Designing a nanobody against LC3 gamma-like protein

Our target was microtubule-associated protein 1 light chain 3 gamma-like, a member of the LC3 family of autophagy proteins. The site comprised a strand, a neighbouring helix and the loops around them.

The target sequence: MPPYEKSMEVMPFKQRKCLATRKDEVCTIRSKFPNKLPVIVERYLREKKLPLLDKSKFLVPNELTLGQFVSLLRSKIALEASQALYLLVSGKNMSCLSASMGEVYSQFRDPDGFLYMTYASQDMFG

The starting nanobody: DVQLQASGGGSVQAGGSLRLSCVASQNISSFLAVGWYRQVPGSQRERVALIDIYGDDYAGSVEGRFTISRDNAKNSIYLQMNNLKPEDSAVYYCRADNSLPYWGQGTQVTVSS

The two are predicted to dock like this:
């Protein structure tokens, strides 16, 4: 039992929670915090340099820019200015740092209602 | 340029307490995040405690023992460290983030068993 629970704790959010649960969570978040966006941020599975975040679920203000969100993530994992961090949505590097998170969410949200982002130290090959 | 001045480090026996202070040259409410980080020789700096739009955020190893706070009127950030352990020995840095990270000078904390 314990080995499987530890393995499940590092599993991607979509594998840890069923669709019905994920949709219910988004509905609750959106009703309680209508100006916040439910975002899941996870480390790229093959990432070797960047540390894990303590948590993967973020309630992100609609008007926060992508660049500001990147800066918040960098602070949480203690990245130096010289260390690269790329955010990926649907396999694409999000390069428009001036875009609002509301714009990113509207364009890329998952059918379950969460926006899923992956972070890595190298640009994804595309 | 943002300047951060950290102080309050020192030597203490295990179980003891210390309070770190950091004074910023700019209004601390203007940053996206402010916090404390620590580094032992040969390792990368690690987050200890952070204040941002999500509230107070602590590393698991210090939760329940350390408390981050700020005083906007004094332009200062504090770290109250209680029940200190030898593994808490490190150089502690304050940091503020906007588009770039700004680091203070380190202050040494040494916890002897």
């Amino acid at each position: 039992m314990p080995p499987y629970e530890k393995s499940m704790e590092v599993m991607p959010f979509k594998q840890r929670k069923c669709l019905a649960t994920r949709k219910d969570e988004v509905c609750t978040i959106r009703s309680k915090f209508p100006n916040k966006l439910p975002v899941i941020v996870e480390r790229y599975l093959r990432e070797k340099k960047l540390p894990l975040l303590d948590k993967s679920k973020f309630l992100v203000p609609n008007e926060l820019t992508l660049g500001q969100f990147v800066s918040l993530l960098r602070s949480k994992i203690a990245l130096e200015a010289s260390q690269a961090l790329y955010l990926l949505v649907s396999g694409k590097n999000m390069s428009c740092l001036s875009a609002s998170m509301g714009e990113v969410y509207s364009q890329f949200r998952d059918p379950d209602g969460f926006l899923y982002m992956t972070y890595a130290s190298q640009d994804m090959f595309g | 340029d943002v300047q951060l001045q950290a102080s309050g480090g020192g030597s203490v026996q295990a179980g003891g307490s210390l309070r770190l202070s950091c004074v910023a040259s700019q209004n601390i409410s203007s940053f996206l995040a402010v916090g404390w980080y620590r580094q032992v020789p040969g390792s990368q700096r690690e987050r200890v405690a952070l204040i941002d739009i999500y509230g107070d955020d602590y590393a698991g190893s210090v939760e329940g023992r350390f408390t981050i706070s700020r005083d906007n009127a004094k332009n200062s950030i504090y770290l109250q460290m209680n029940n200190l352990k030898p593994e808490d020995s490190a150089v502690y840095y304050c940091r503020a983030d906007n588009s770039l990270p700004y680091w203070g000078q380190g202050t040494q904390v040494t916890v002897s068993s």

Residues are numbered sequentially along each chain, without an antibody scheme. Nothing was assayed: the structures and all effects on binding were predicted by a model.

At the outset, the binder's CDR2 loop laid Ile53 and Tyr54 against a hydrophobic patch around target Phe58, Pro61 and Leu72. CDR3 met the helix and the loop beyond it, while framework Arg45 and Arg47 formed salt bridges with target Glu80 and Asp54, respectively.

1. With Leu32 to Ile in CDR1 and Ser99 to Tyr in CDR3, the nanobody was predicted to bind more readily than the starting design. Ile32 kept the contact with target Gln68 and added Leu72. Where serine had only grazed target Ser71, Tyr99 made a backbone hydrogen bond there, lay against Gly67 and hydrogen-bonded to Thr65. Either edit might have helped, and both were carried forward in the running best.

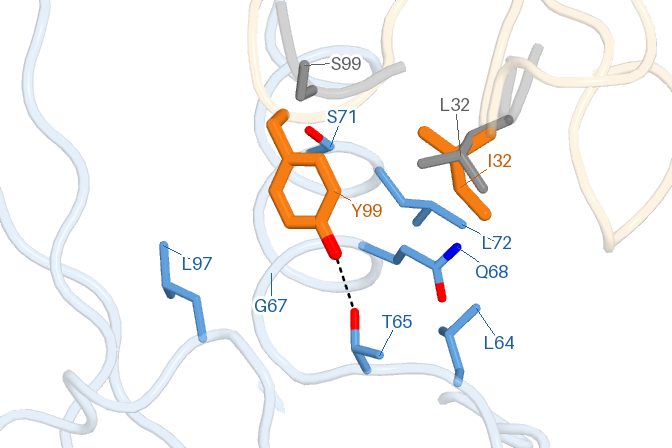
Leu32 to Ile and Ser99 to Tyr near target Thr65, Gln68, Ser71 and Leu72, with old side chains gray, new ones orange and target residues blue. Dashes in these pictures mark polar contacts in a single prediction; the description keeps to bonds found in a majority of the models.

2. When Ile32 to Leu and Tyr54 to Phe were made, predicted recognition of the target improved. The tyrosine had hydrogen-bonded to the backbone of target Leu59. Phenylalanine left that residue, kept target Phe58 and Leu72, and reached Val60, Phe69 and Lys76. Losing the hydroxyl plausibly let the ring settle among hydrophobic neighbours, although the restored Leu32, which no longer touched target Leu72, could also have mattered. This design became the running best.

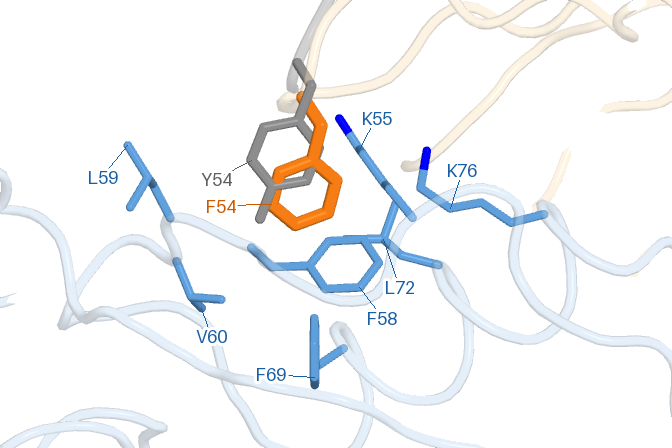
Tyr54 to Phe among target Phe58, Val60, Phe69, Leu72 and Lys76.

3. For the variant with Tyr58 to Trp and Arg95 to Gly, the modelled interface bound far worse, and the edits were dropped. In CDR3, Arg95 had hydrogen-bonded to the backbone of target Leu79, whereas Tyr58 in CDR2 had merely brushed target Asp54. Neither replacement held a stable contact. The missing arginine seemed the likelier cause, and glycine may also have loosened the loop.

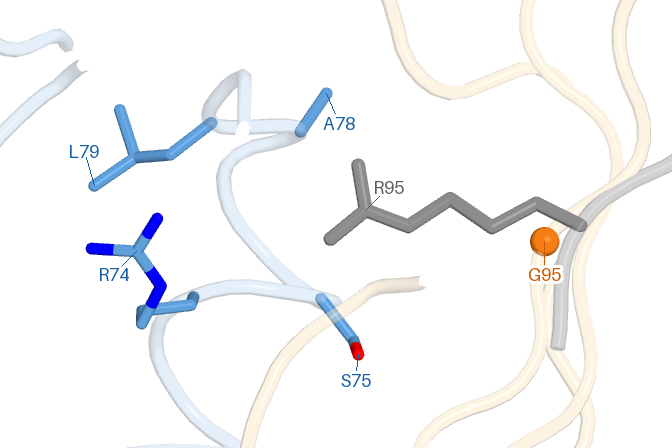
Arg95 to Gly beside target Ser75, Ala78 and Leu79.

4. Together, Arg95 to Leu and Tyr99 to Gln greatly reduced predicted affinity. Leucine's side chain could not hydrogen-bond to target Leu79, and binder Arg45 lost its salt bridge with target Glu80. Gln99 still rested on the target helix but lacked the backbone bond to Ser71. These polar losses probably outweighed the contacts gained elsewhere, and the running best stood.

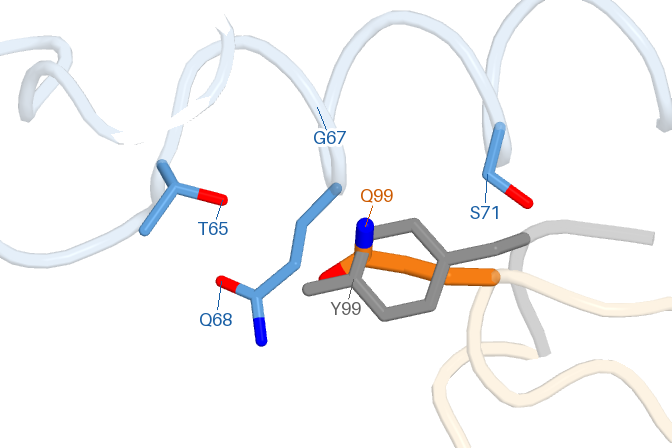
Tyr99 to Gln beside target Gly67, Gln68 and Ser71.

5. Computed affinity following Asp57 to Ser and Tyr99 to Leu turned out about the same, so neither was adopted. In CDR2, Asp57 had paired with target Lys76 while sitting near the like charge of target Asp54, so serine perhaps removed an attraction and a repulsion together. Leu99 touched only target Gln68, and binder Asn98 took over the backbone bond to target Ser71.

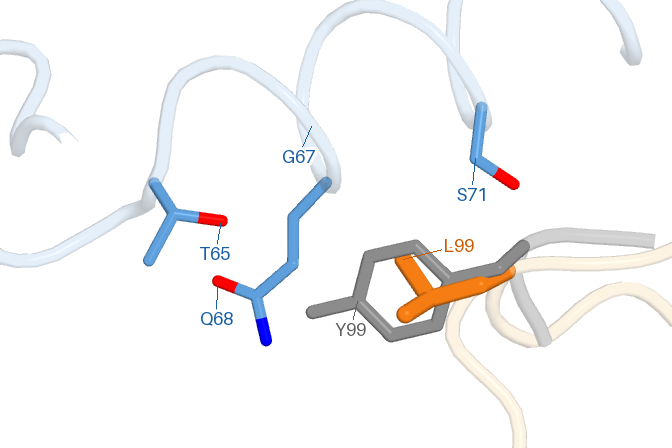
Tyr99 to Leu near target Gly67, Gln68 and Ser71.

6. Carrying Ile53 to Phe and Tyr99 to Asn, the binder was expected to bind far less readily, and the pair was discarded. Phe53 touched target Pro61, Leu64 and Leu72, just as isoleucine had, while Asn99 lost the packing on target Gly67 and Gln68. The larger ring at binder position 53 may have fitted poorly, but the contacts did not explain so large a decline.

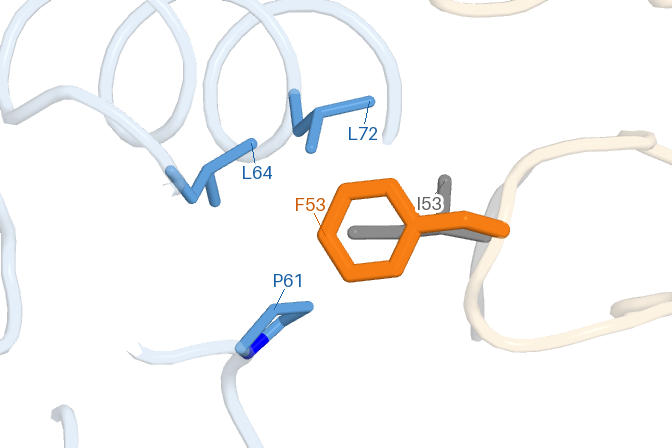
Ile53 to Phe against target Pro61, Leu64 and Leu72.

7. Once Phe54 to Tyr and Tyr99 to Arg were introduced, modelled recognition deteriorated. With its hydroxyl back, the ring lost target Val60, Phe69 and Leu72 and returned to Leu59, while Arg99 only skimmed target Ser71. This again suggested that the patch preferred a wholly nonpolar ring, though the effect was not isolated. Neither edit was kept.

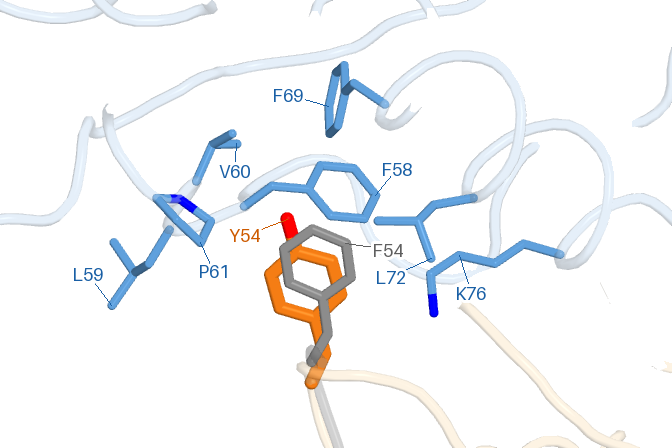
Phe54 to Tyr among target Phe58, Leu59, Val60, Phe69 and Leu72.

8. For the design with Ile53 to Leu and Arg95 to Trp, predicted binding was far worse, and it was set aside. The original residues had held the target's hydrophobic patch and its Leu79 backbone, respectively. The new binder could not be placed reliably, so the idea that both holds were disturbed remained an inference.

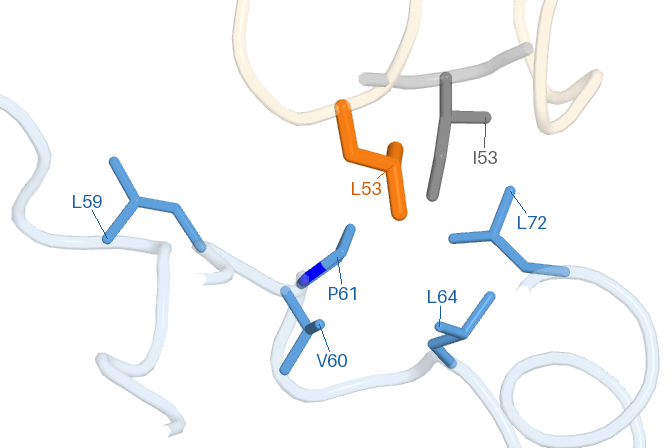
Ile53 to Leu with target Pro61, Leu64 and Leu72.

9. The pairing of Tyr99 to Ser and Leu100 to Thr was roughly neutral for predicted affinity. Ser99 gave up the packing on the target helix, but binder Asn98 picked up the backbone bond to target Ser71. Thr100, like leucine, scarcely reached target Ala81. Tyrosine therefore looked dispensable in this setting, though it stayed in the unchanged running best.

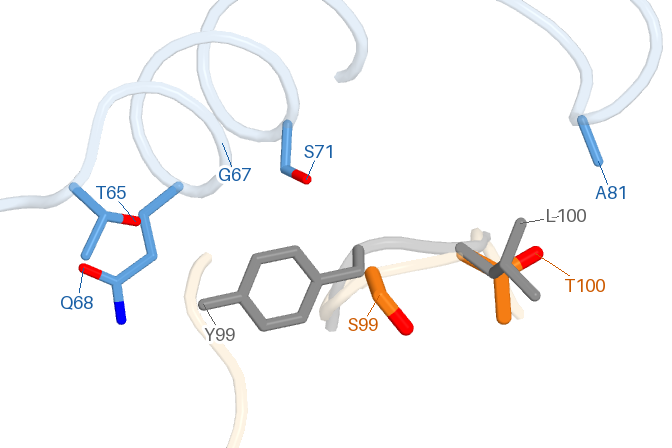
Tyr99 to Ser and Leu100 to Thr near target Gly67, Gln68, Ser71 and Ala81.

10. Given Leu50 to Pro and Tyr58 to Pro, both in CDR2, the nanobody was predicted to bind less readily. Leu50 had leaned on target Ser75 and Lys76, and neither proline made a lasting contact. Framework Tyr37, Arg45 and Arg47 also each lost a polar bond to the target. Proline lacks a backbone amide hydrogen and may have distorted the binding face. Both edits were dropped.

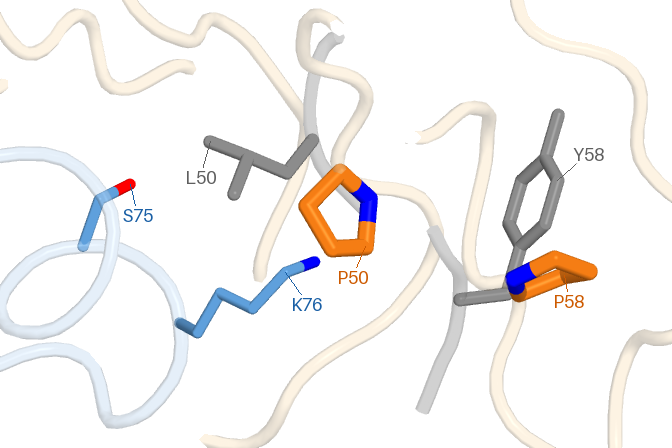
Leu50 to Pro and Tyr58 to Pro with target Ser75 and Lys76.

11. When Tyr99 to Val and Pro101 to Val were made in CDR3, computed recognition declined, leaving the running best in place. Val99 hardly met target Ser71, and this time binder Asn98 did not take up the backbone bond. Val101 lost proline's contact with target Ala81. CDR3 had plausibly slackened its grip at two points.

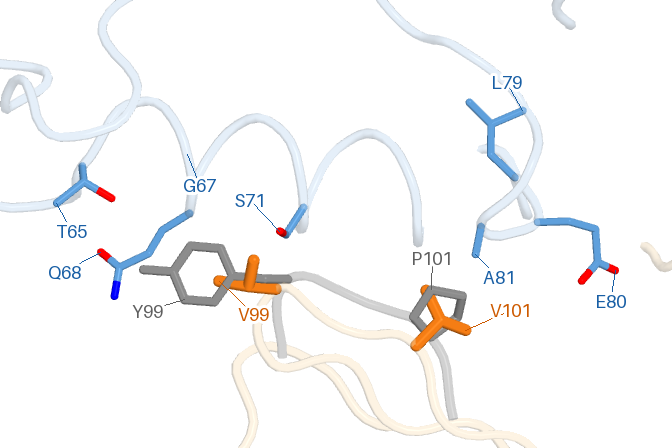
Tyr99 to Val and Pro101 to Val near target Gln68, Ser71 and Ala81.

12. Predicted affinity following Ile53 to Glu and Arg95 to Ser turned out far lower, and the design was rejected. No dependable arrangement of the complex emerged, so we can only reason from chemistry. Glutamate would have brought a charge to target Pro61, Leu64 and Leu72, and serine was probably too short to replace arginine's bond to target Leu79.

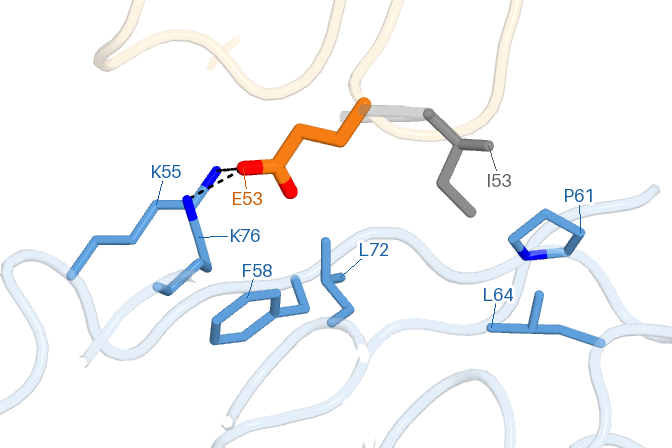
Ile53 to Glu with target Pro61, Leu64 and Leu72.

13. With Leu50 to Pro and Arg95 to Phe, the binder was expected to engage the target far less readily. Its position was again too uncertain for contacts to be read. Presumably proline gave up leucine's packing on target Ser75 and Lys76, while phenylalanine offered no side-chain donor for target Leu79. Neither edit went forward.

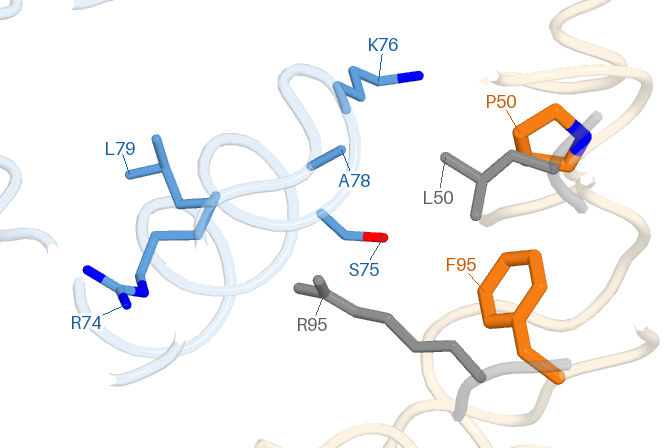
Arg95 to Phe and Leu50 to Pro with target Ser75, Lys76 and Leu79.

14. After Leu100 to Trp and Pro101 to Phe, modelled affinity fell sharply, and the running best stood. Trp100 found no steady partner, and Phe101 touched target Glu80 as well as Ala81. The backbone bond to target Ser71 passed from binder Tyr99 to Asn98. Those contacts did not account for the fall; two bulky rings and the loss of a rigid proline may have unsettled CDR3.

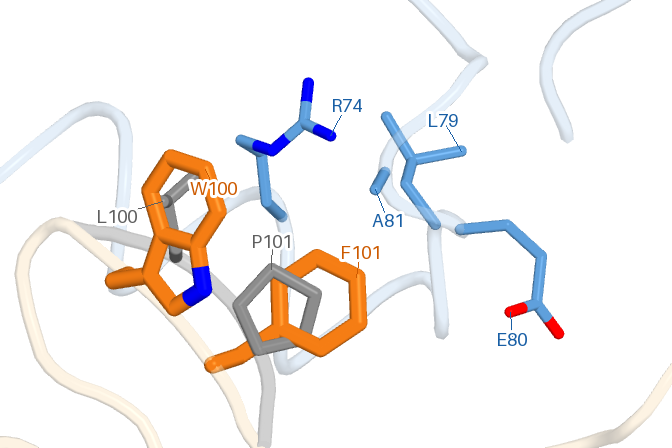
Pro101 to Phe and Leu100 to Trp near target Leu79, Glu80 and Ala81.

15. Computed affinity following Ile53 to Tyr and Phe54 to Glu turned out lower, so neither was retained. Tyr53 left target Leu64 and reached along the strand, hydrogen-bonding to the Leu59 backbone. Glu54 formed salt bridges with target Lys55 and Lys76 but gave up phenylalanine's packing. The new polar bonds apparently did not repay the lost hydrophobic contact.

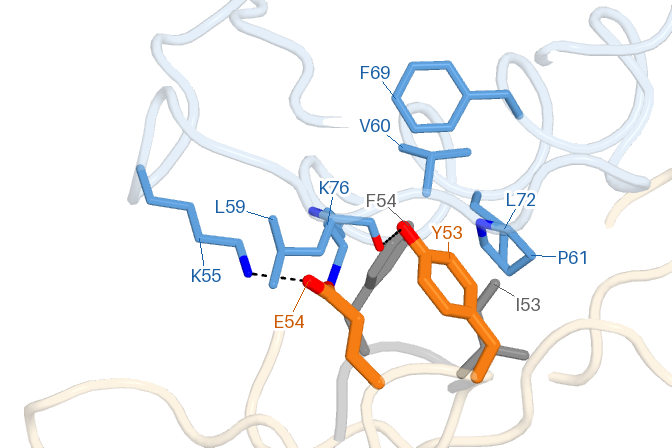
Ile53 to Tyr and Phe54 to Glu among target Lys55, Leu59, Phe69 and Lys76.

16. Bearing Ile53 to Met and Tyr99 to Gly, the nanobody was predicted to bind less readily, and the edits were dropped. Met53 kept target Pro61, Leu64 and Leu72, while Gly99 retained only the backbone bond to target Ser71. Binder Arg95 shifted from target Leu79 to Ser75, and framework Trp103 lost its hydrogen bond to target Glu80. Added flexibility at either edited position may have let the interface slip.

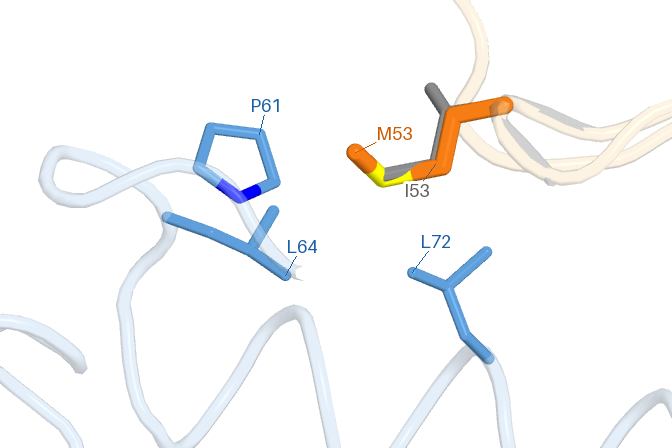
Ile53 to Met against target Pro61, Leu64 and Leu72.

The best design overall was the second, which differed from the start only by Tyr54 to Phe and Ser99 to Tyr. It was predicted to bind far better than the starting nanobody, and its interface was modelled with confidence.

Its sequence: DVQLQASGGGSVQAGGSLRLSCVASQNISSFLAVGWYRQVPGSQRERVALIDIFGDDYAGSVEGRFTISRDNAKNSIYLQMNNLKPEDSAVYYCRADNYLPYWGQGTQVTVSS

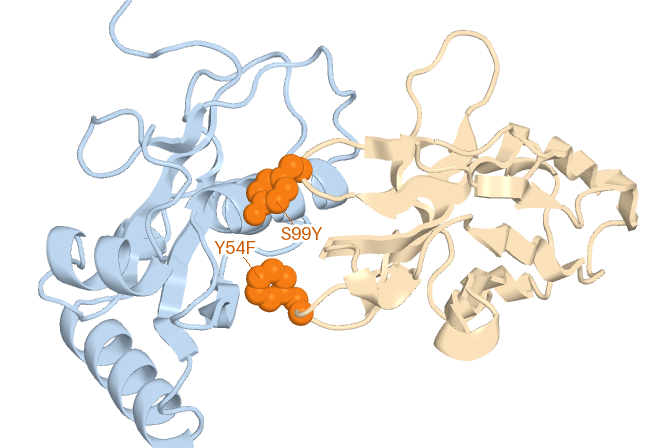
The whole final complex, with the target pale blue, the binder pale orange, and the side chains from Tyr54 to Phe and Ser99 to Tyr as orange spheres.

So what did this target want from a binder? Because edits came in pairs, lessons about single positions were inferences. In CDR2, the predictions favored nonpolar side chains: Phe54 against target Phe58, Val60, Phe69 and Leu72, branched Ile53 against target Pro61, Leu64 and Leu72, and Leu50 on the helix. In CDR3, they favored Arg95, a long hydrogen-bond donor reaching the backbone of target Leu79; every design lacking it was predicted to bind far worse. They also favored keeping Pro101 and the polar bonds of framework Tyr37, Arg45, Arg47 and Trp103.

Binder positions 57, 99 and 100 appeared more forgiving, with designs carrying leucine or serine at 99 roughly matching tyrosine. The predictions argued against a hydroxyl or negative charge at binder position 54, replacing Ile53 or Arg95, prolines in CDR2, and paired bulky rings at 100 and 101.